User: What is the target, and where does the binder sit on it?

Advisor: The target is NAD(P)H-dependent oxidoreductase subunit E from Actinomycetota, possibly just one domain of it. The site spans helices, loops and strands, with a patch of aromatic and aliphatic side chains among charged and polar ones. All structures and binding effects here are computed predictions, not laboratory measurements.

User: Here is the target: MHDRRAGRGPDRDRRLAGHGDGGGGPVNLDAIAAIATEYPERQSAILPALRLAQEEHGGWLPPEAIREVADALDLAPAQVEAVASFYDMLHLAPVGKHMVEVCTNLSCALVGAQQVLQAFEEQLGVAPGETSEDGRFTLRAIECAGGCGRAVVVVVDERYREPVRPEDVPGIVEELKRGD

And here is the starting minibinder, 93 residues long: GYRLDDWERREASLLYRYLLALYYRIIDYGTDDDLEYQFKLHFAVYLYAGRRAGVPSRELDEARRIIRRRRLSRRDYNRLYDALMSARYYIFR

Modelled complex:
């Protein structure tokens, strides 16, 4: 038998940029199974399982990821897809490398959420609801981010930024562009 | 510990508001098979967030027993409402 154990020591550096990430590999069934055993009700595991699957499929949930989660949890794919389609942090279509989501709910709207959204649109070069042509950025308006009165709330790559004022936007965008 | 990360808090916030809206819809205007199915499905997901946030196991187990019933009475919905409110204090602290 060959004893090729790729990825140890210096070989780890070979994982650089873009290797197979676009197609993603199979969902980590062992991790999903472990999650499912923590709680007897299988439906309770749907969200953490979908989070894992999304991470493993390059930030979104293709149909095969939905099916794999459903199989691992012994649920109908329709049930899993219904949950996936309800939560706006779960993506059923390809998204940009960076996600920027601006809360436009009432409390954020009262303190300038539309101006923050417009500043991101200008700085990123992408309209809300769209992904930039180079695939780097998706910009969205969202209704609830769960922020607690520190408006305006912006979620950048699943981490909260709060409060965000229009003058903060250029710095945030520069940070994201620098990470590329 | 028992502190939810940003992703988990966002999930729980959406679930809380959705379940609250469903509860009032059901209490004020009655239920049907689809509304009850949606309530049970999403409540089960909310219980997972509650467990991770440190809601006492007894409260979680009681709510779980209720959502497994074939049909939920008005009293059952009210007990799930109490569980929703109780878990909120752990989840959003």
């Amino acid at each position: 038998m060959h004893d090729r154990r790729a990825g140890r020591g210096p070989d780890r550096d070979r994982r650089l940029a873009g290797h197979g990430d676009g197609g993603g590999g199979p969902v980590n069934l062992d991790a999903i199974a472990a999650i499912a055993t923590e709680y007897p009700e299988r439906q309770s595991a749907i969200l953490p399982a979908l989070r894992l699957a999304q991470e493993e499929h390059g930030g979104w949930l293709p149909p095969e990821a939905i099916r794999e989660v459903a199989d691992a949890l012994d649920l109908a794919p329709a049930q899993v897809e219904a949950v996936a389609s309800f939560y706006d942090m779960l993506h059923l279509a390809p998204v940009g490398k960076h996600m920027v989501e601006v809360c436009t709910n009432l409390s954020c709207a009262l303190v300038g959420a539309q101006q923050v959204l417009q500043a991101f649109e200008e700085q990123l070069g992408v309209a809300p609801g769209e992904t930039s042509e180079d695939g780097r950025f998706t910009l969205r308006a969202i209704e609830c981010a769960g922020g607690c009165g520190r408006a305006v709330v912006v979620v950048v790559d699943e981490r909260y930024r709060e409060p965000v004022r229009p003058e903060d936007v250029p710095g945030i965008v520069e940070e994201l562009k620098r990470g590329d | 510990g028992y502190r939810l990360d940003d992703w988990e808090r966002r999930e729980a916030s959406l679930l809380y508001r959705y379940l609250l809206a469903l509860y009032y819809r059901i209490i004020d205007y009655g239920t049907d098979d689809d509304l009850e199915y949606q309530f049970k499905l999403h409540f089960a997901v909310y219980l997972y967030a509650g467990r991770r946030a440190g809601v006492p196991s007894r409260e979680l187990d009681e709510a779980r027993r209720i959502i497994r019933r074939r049909r939920l009475s008005r009293r059952d919905y009210n007990r799930l409402y109490d569980a929703l409110m109780s878990a909120r204090y752990y989840i959003f602290r």

Take the mutant R10→V + R64→I. Binder R10, in helix 1, forms salt bridges with target D88 and E101 and lies against M89 and Y160. Binder R64, in helix 3, touches target Y39, P40 and E41. What is the expected binding outcome?

Advisor: Probably greatly diminished binding. No reliable bound arrangement emerges. Valine cannot replace the salt bridges, which may matter, but the two swaps cannot be judged separately. The starting design remains the parent, meaning the best design so far, on which each mutant is built.

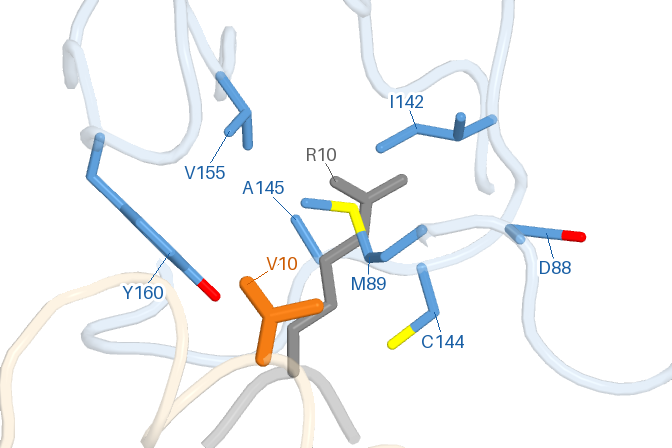
R10→V near target D88, M89 and Y160, with the old side chain gray, the new one orange and target residues blue. In every panel, a dashed line is a polar contact in that particular model; the text goes by what most predictions agree on, which may be fewer bonds.

User: Binder S13, in helix 1, only grazes target C144 and G146. Tell me if S13→H compromises binding.

Advisor: No, predicted binding is about the same. Histidine rests more fully against both target residues, but that extra contact apparently adds little. The parent keeps serine.

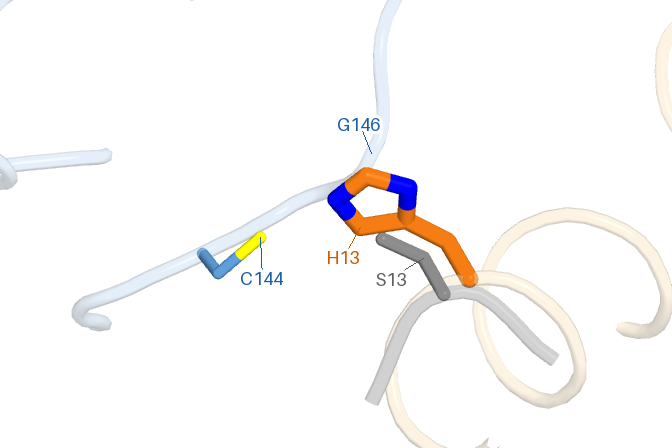
S13→H beside target C144 and G146.

User: Binder R17, in helix 1, leans on target C144. Assuming the R17→N mutant were built, would it beat the parent?

Advisor: Probably not; it would fall short, so the swap is not kept. The binder's placement becomes uncertain. Asparagine is shorter and uncharged, and may fail to reach the target.

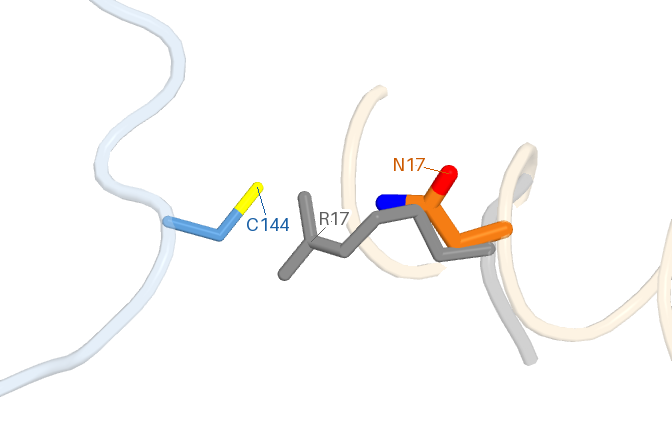
R17→N beside target C144.

User: Is the interaction likely to be reinforced by R17→W, putting a large ring at that same contact?

Advisor: No, likely undermined, again without a dependable bound structure. Bulk alone does not seem to replace a flexible, charged arginine in this parent, which stays as it is.

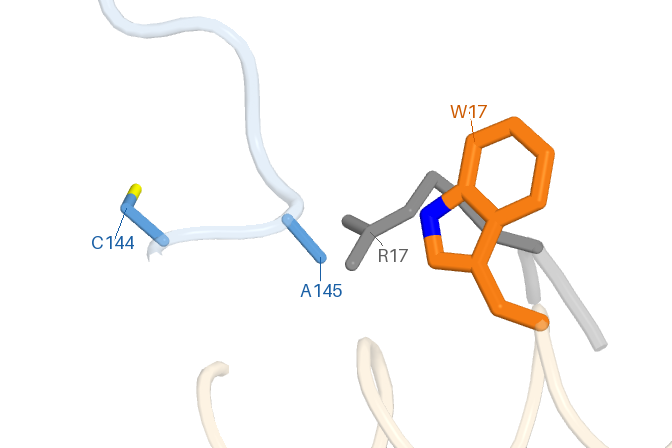
R17→W near target C144 and A145.

User: Binder D5, in a loop, pairs with target R51. Binder W7, in helix 1, nestles against target R51, M89, L90 and E158. What is expected of D5→E + W7→Q?

Advisor: Probably much weaker binding, with no trustworthy placement, so neither swap is kept. Glutamate preserves the charge while glutamine gives up a broad aromatic surface. That makes the lost tryptophan the likelier cause, though this pair cannot prove it.

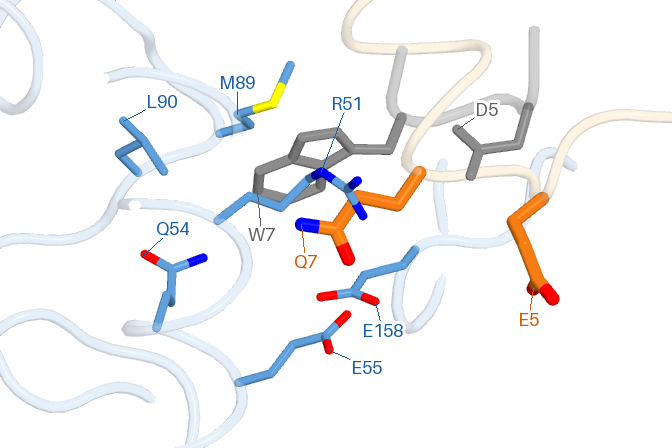
D5→E + W7→Q among target R51, M89, L90 and E158.

User: Binder L15, in helix 1, sits against target Y87. Tell me if L15→A compromises binding.

Advisor: It doesn't; it is predicted to strengthen it greatly, and this mutant becomes the parent. Alanine still touches target Y87, and binder V45 now reaches that ring too, although a few contacts go, including binder A44's backbone hydrogen bond to target S44. Leucine may have crowded the tyrosine, with a methyl group allowing a closer fit.

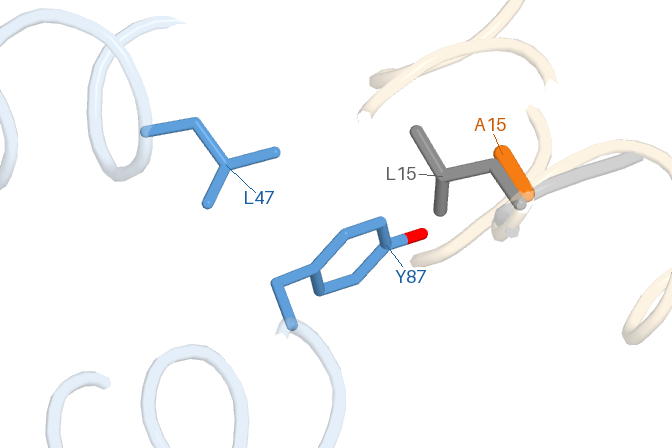
L15→A beside target L47 and Y87.

User: In this parent, binder R17 forms a salt bridge with target E143, and binder Y37, in helix 2, hydrogen-bonds to target Q79. Would R17→N + Y37→E beat it?

Advisor: Most likely, yes, and both swaps carry forward. Binder N17 makes no lasting contact, and E37 only brushes target Q79. However, binder L41 now reaches that glutamine, and binder A44 regains its hydrogen bond to target S44, so helix 2 may sit better. R17→N alone fared worse, but on a different parent, so Y37→E cannot simply take the credit.

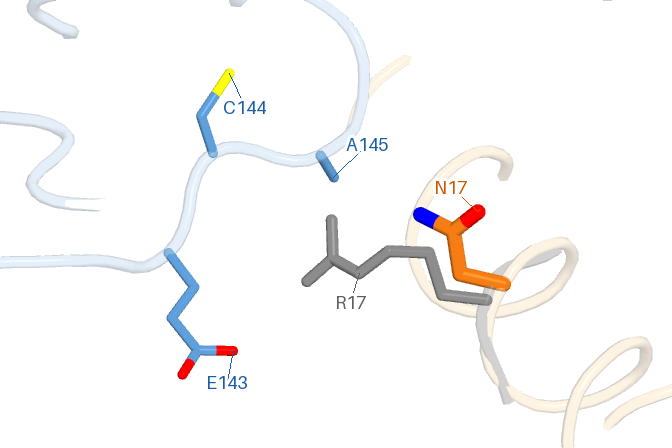
R17→N near target E143, C144 and A145.

User: Is the interaction likely to be reinforced by D5→A, at the aspartate paired with target R51?

Advisor: No, likely badly undermined, and the parent keeps D5. The mutant has no convincing bound position. Alanine offers neither charge nor side-chain hydrogen bonding, so this loop position may need a polar group.

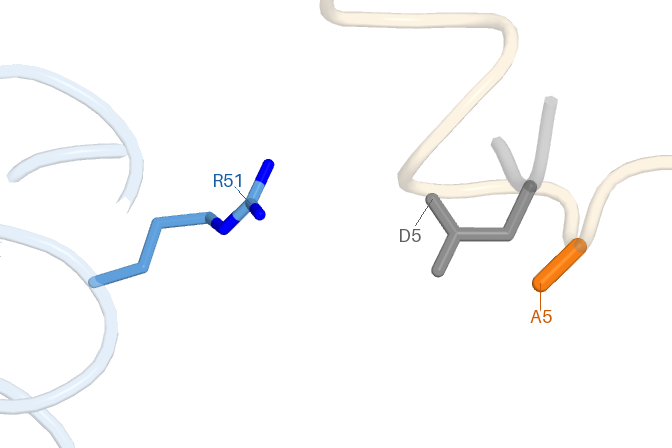
D5→A beside target R51.

User: Binder S13 now has no steady partner, while binder H42, in helix 2, touches target F86 and Y87 and hydrogen-bonds to the latter. What is the expected outcome of S13→Y + H42→I?

Advisor: Probably sharply diminished binding, so both are dropped. The complex is too uncertain to read contacts from. Isoleucine cannot supply histidine's hydrogen bond or flat ring, though the bulky new tyrosine could also be responsible.

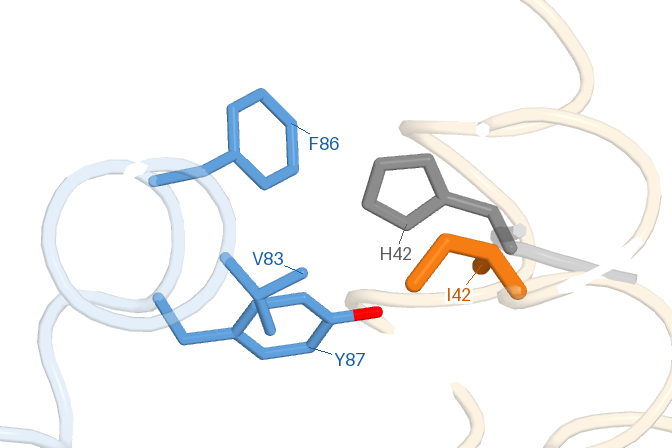
H42→I near target V83, F86 and Y87.

User: Binder V45, in helix 2, contacts target L47 and Y87. Tell me if V45→K compromises binding.

Advisor: Yes, predicted binding is severely compromised, and valine stays. Lysine retains only the contact with target L47, and binder L41 loses target Q79 and V83. A new salt bridge from binder R9 to target E162 does not compensate. Placing a charge in this greasy patch is probably costly.

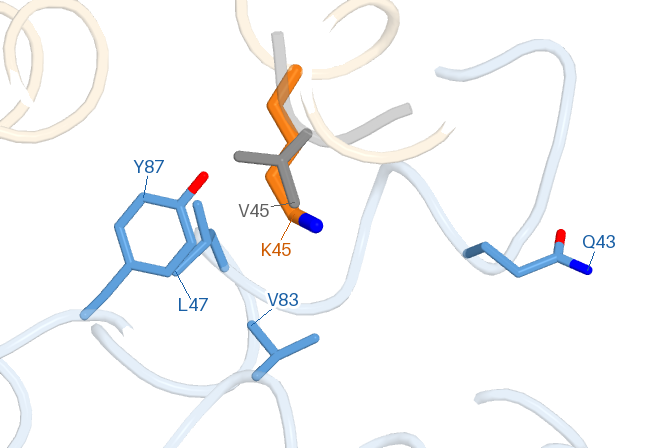
V45→K among target Q43, L47, V83 and Y87.

User: Binder A15 rests on target Y87. If the A15→I mutant were built, would it beat the parent?

Advisor: Probably not; it would fall far short. Isoleucine touches the same tyrosine, so contacts alone don't explain the drop. Like leucine, it may be too bulky for the space. Alanine stays.

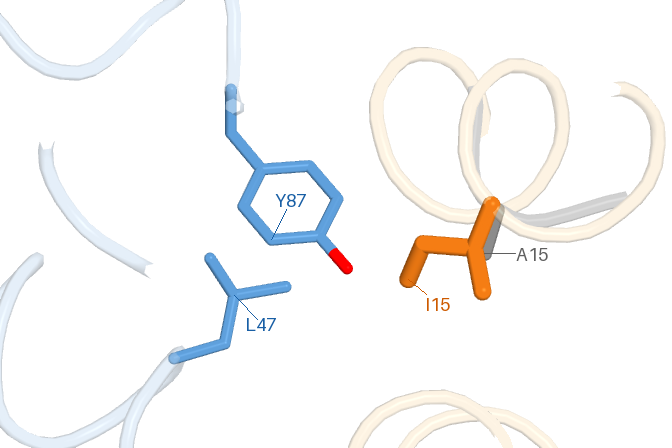
A15→I beside target L47 and Y87.

User: Binder E11, in helix 1, lies against target L47 and M89. Is E11→Y likely to reinforce the interaction?

Advisor: Yes, it is likely reinforced, making this the new parent. Tyrosine keeps both contacts and adds target Y87. These largely nonpolar neighbours probably suit an uncharged side chain better than a carboxylate.

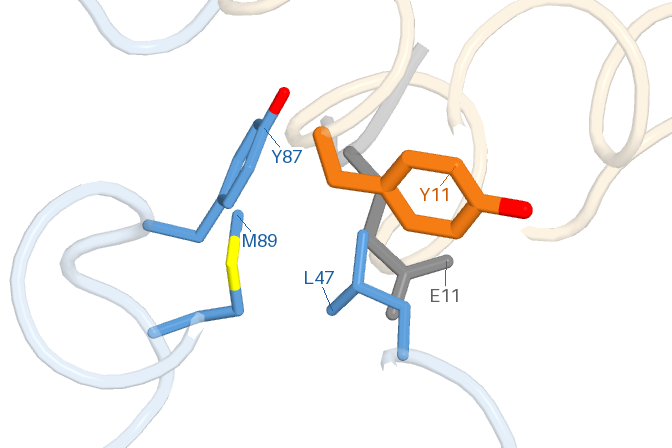
E11→Y among target L47, Y87 and M89.

User: What outcome is expected from Y11→A, replacing that tyrosine against target L47, Y87 and M89?

Advisor: Probably improved binding again, and alanine carries forward. It touches only target L47, which binder Y48 now reaches too. The earlier gain may therefore have come more from removing glutamate than from adding a ring, and a small residue may let its neighbours settle closer.

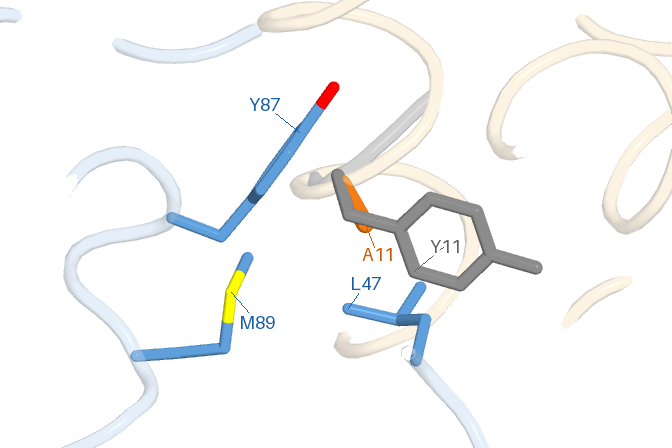
Y11→A among target L47, Y87 and M89.

User: Tell me if A15→L, restoring leucine where alanine meets target Y87, compromises binding in this parent.

Advisor: Yes, modelled binding suffers greatly, so alanine remains. Leucine still meets target Y87, but binder L14 loses its contact with that residue and binder H42 its hydrogen bond to it. Binder A11 also parts from target L47. This supports the idea that bulk here wedges the surfaces apart.

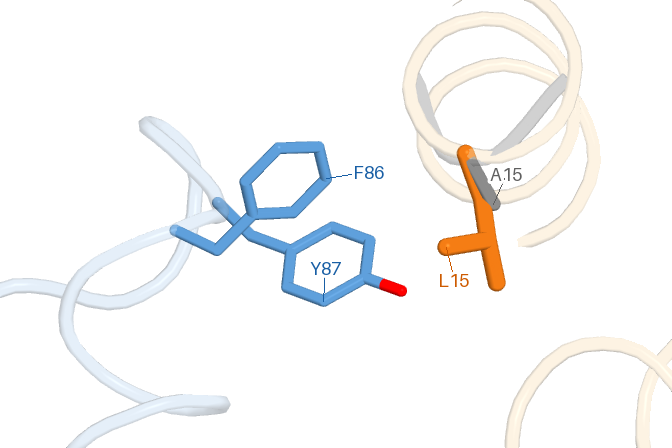
A15→L beside target F86 and Y87.

User: Binder D5 still forms its salt bridge with target R51. Would a D5→S mutant beat the parent?

Advisor: Probably not; they'd be about even, and aspartate stays. Serine just skims target R51, while binder W7 loses target L90 and binder A11 loses target L47. The salt bridge thus seems dispensable here. A small polar group may suffice where alanine did not, although those swaps had different parents.

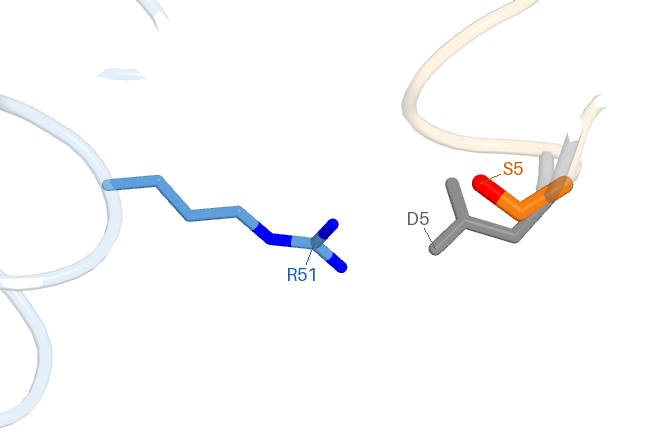
D5→S beside target R51.

User: In helix 2, binder L47 grazes target S44, and binder Y48 spreads over target Y39, S44, L47 and P48. Is the interaction likely to be reinforced by L47→Y + Y48→K?

Advisor: No, likely heavily undermined, and the parent is unchanged. The new tyrosine finds no steady partner, and lysine retains only target Y39 and P48. Binder R51 and R68 also lose contacts with target Y39 and P40, respectively. Losing the ring at binder position 48 is a plausible cause, but neither swap is tested alone.

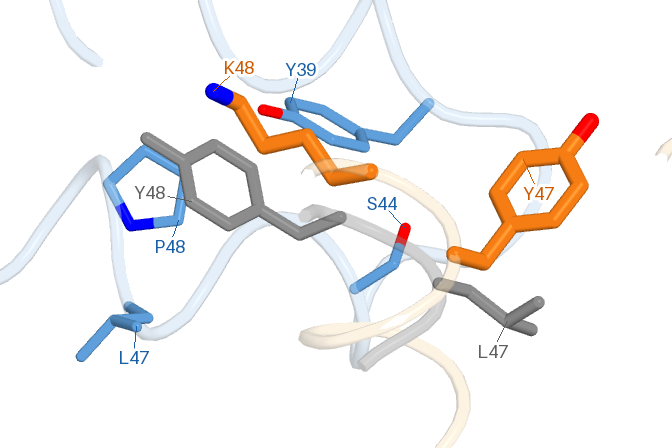
L47→Y + Y48→K near target Y39, S44, L47 and P48.

User: Binder R10 bridges to target D88 and E101 and touches M89, but lies near the target's similarly charged R140. Binder R64 touches target P40. What is expected of R10→Y + R64→Q?

Advisor: Probably diminished binding, so neither is kept. Tyrosine hydrogen-bonds to target D88 and lies against it, M89, I142 and Y160. Glutamine touches target P40 and E41. The wider packing may not repay the lost salt bridges, though either swap could contribute.

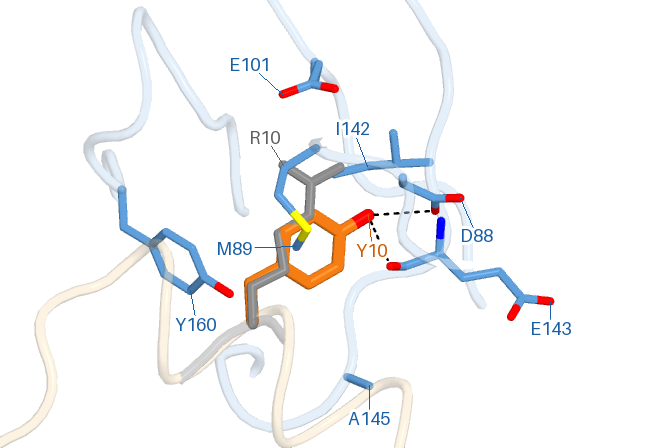
R10→Y among target D88, M89, E101, I142 and Y160.

User: Which design comes out best overall?

Advisor: The one carrying E11→A + L15→A + R17→N + Y37→E. It is predicted to bind far better than the start, with a confidently modelled interface.

Its sequence is: GYRLDDWERRAASLAYNYLLALYYRIIDYGTDDDLEEQFKLHFAVYLYAGRRAGVPSRELDEARRIIRRRRLSRRDYNRLYDALMSARYYIFR

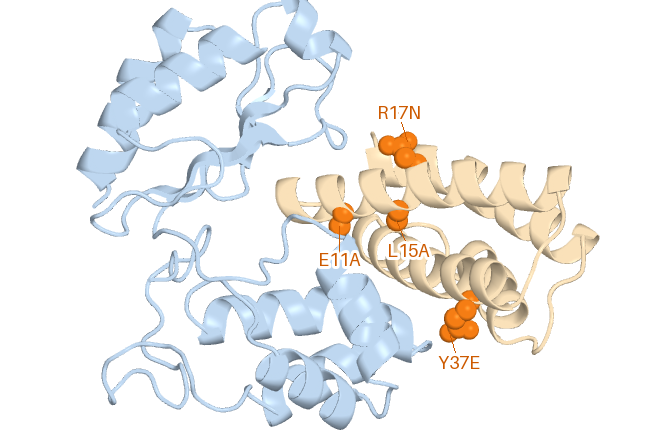
The final complex, with the target pale blue, the binder pale orange and side chains that differ from the start as orange spheres.

User: So what does this target want from a binder?

Advisor: The predictions favor a close, uncharged fit of helices 1 and 2 around target L47, F86, Y87 and M89. On the binder, that means alanine at 15, where leucine and isoleucine fare far worse, alanine ahead of tyrosine and glutamate at 11, and valine over lysine at 45.

They also favor keeping the binder's aromatic W7 and Y48, its hydrogen-bonding H42, and its R10 facing target D88 and E101, although that evidence comes only from paired swaps. Binder position 5 appears to suit a small polar residue facing target R51. Binder position 13 tolerates histidine, while N17 and E37 are supported only together.

Above all, the predictions argue against bulk at binder position 15, charge against the nonpolar patch, and assuming that more contacts mean a better fit.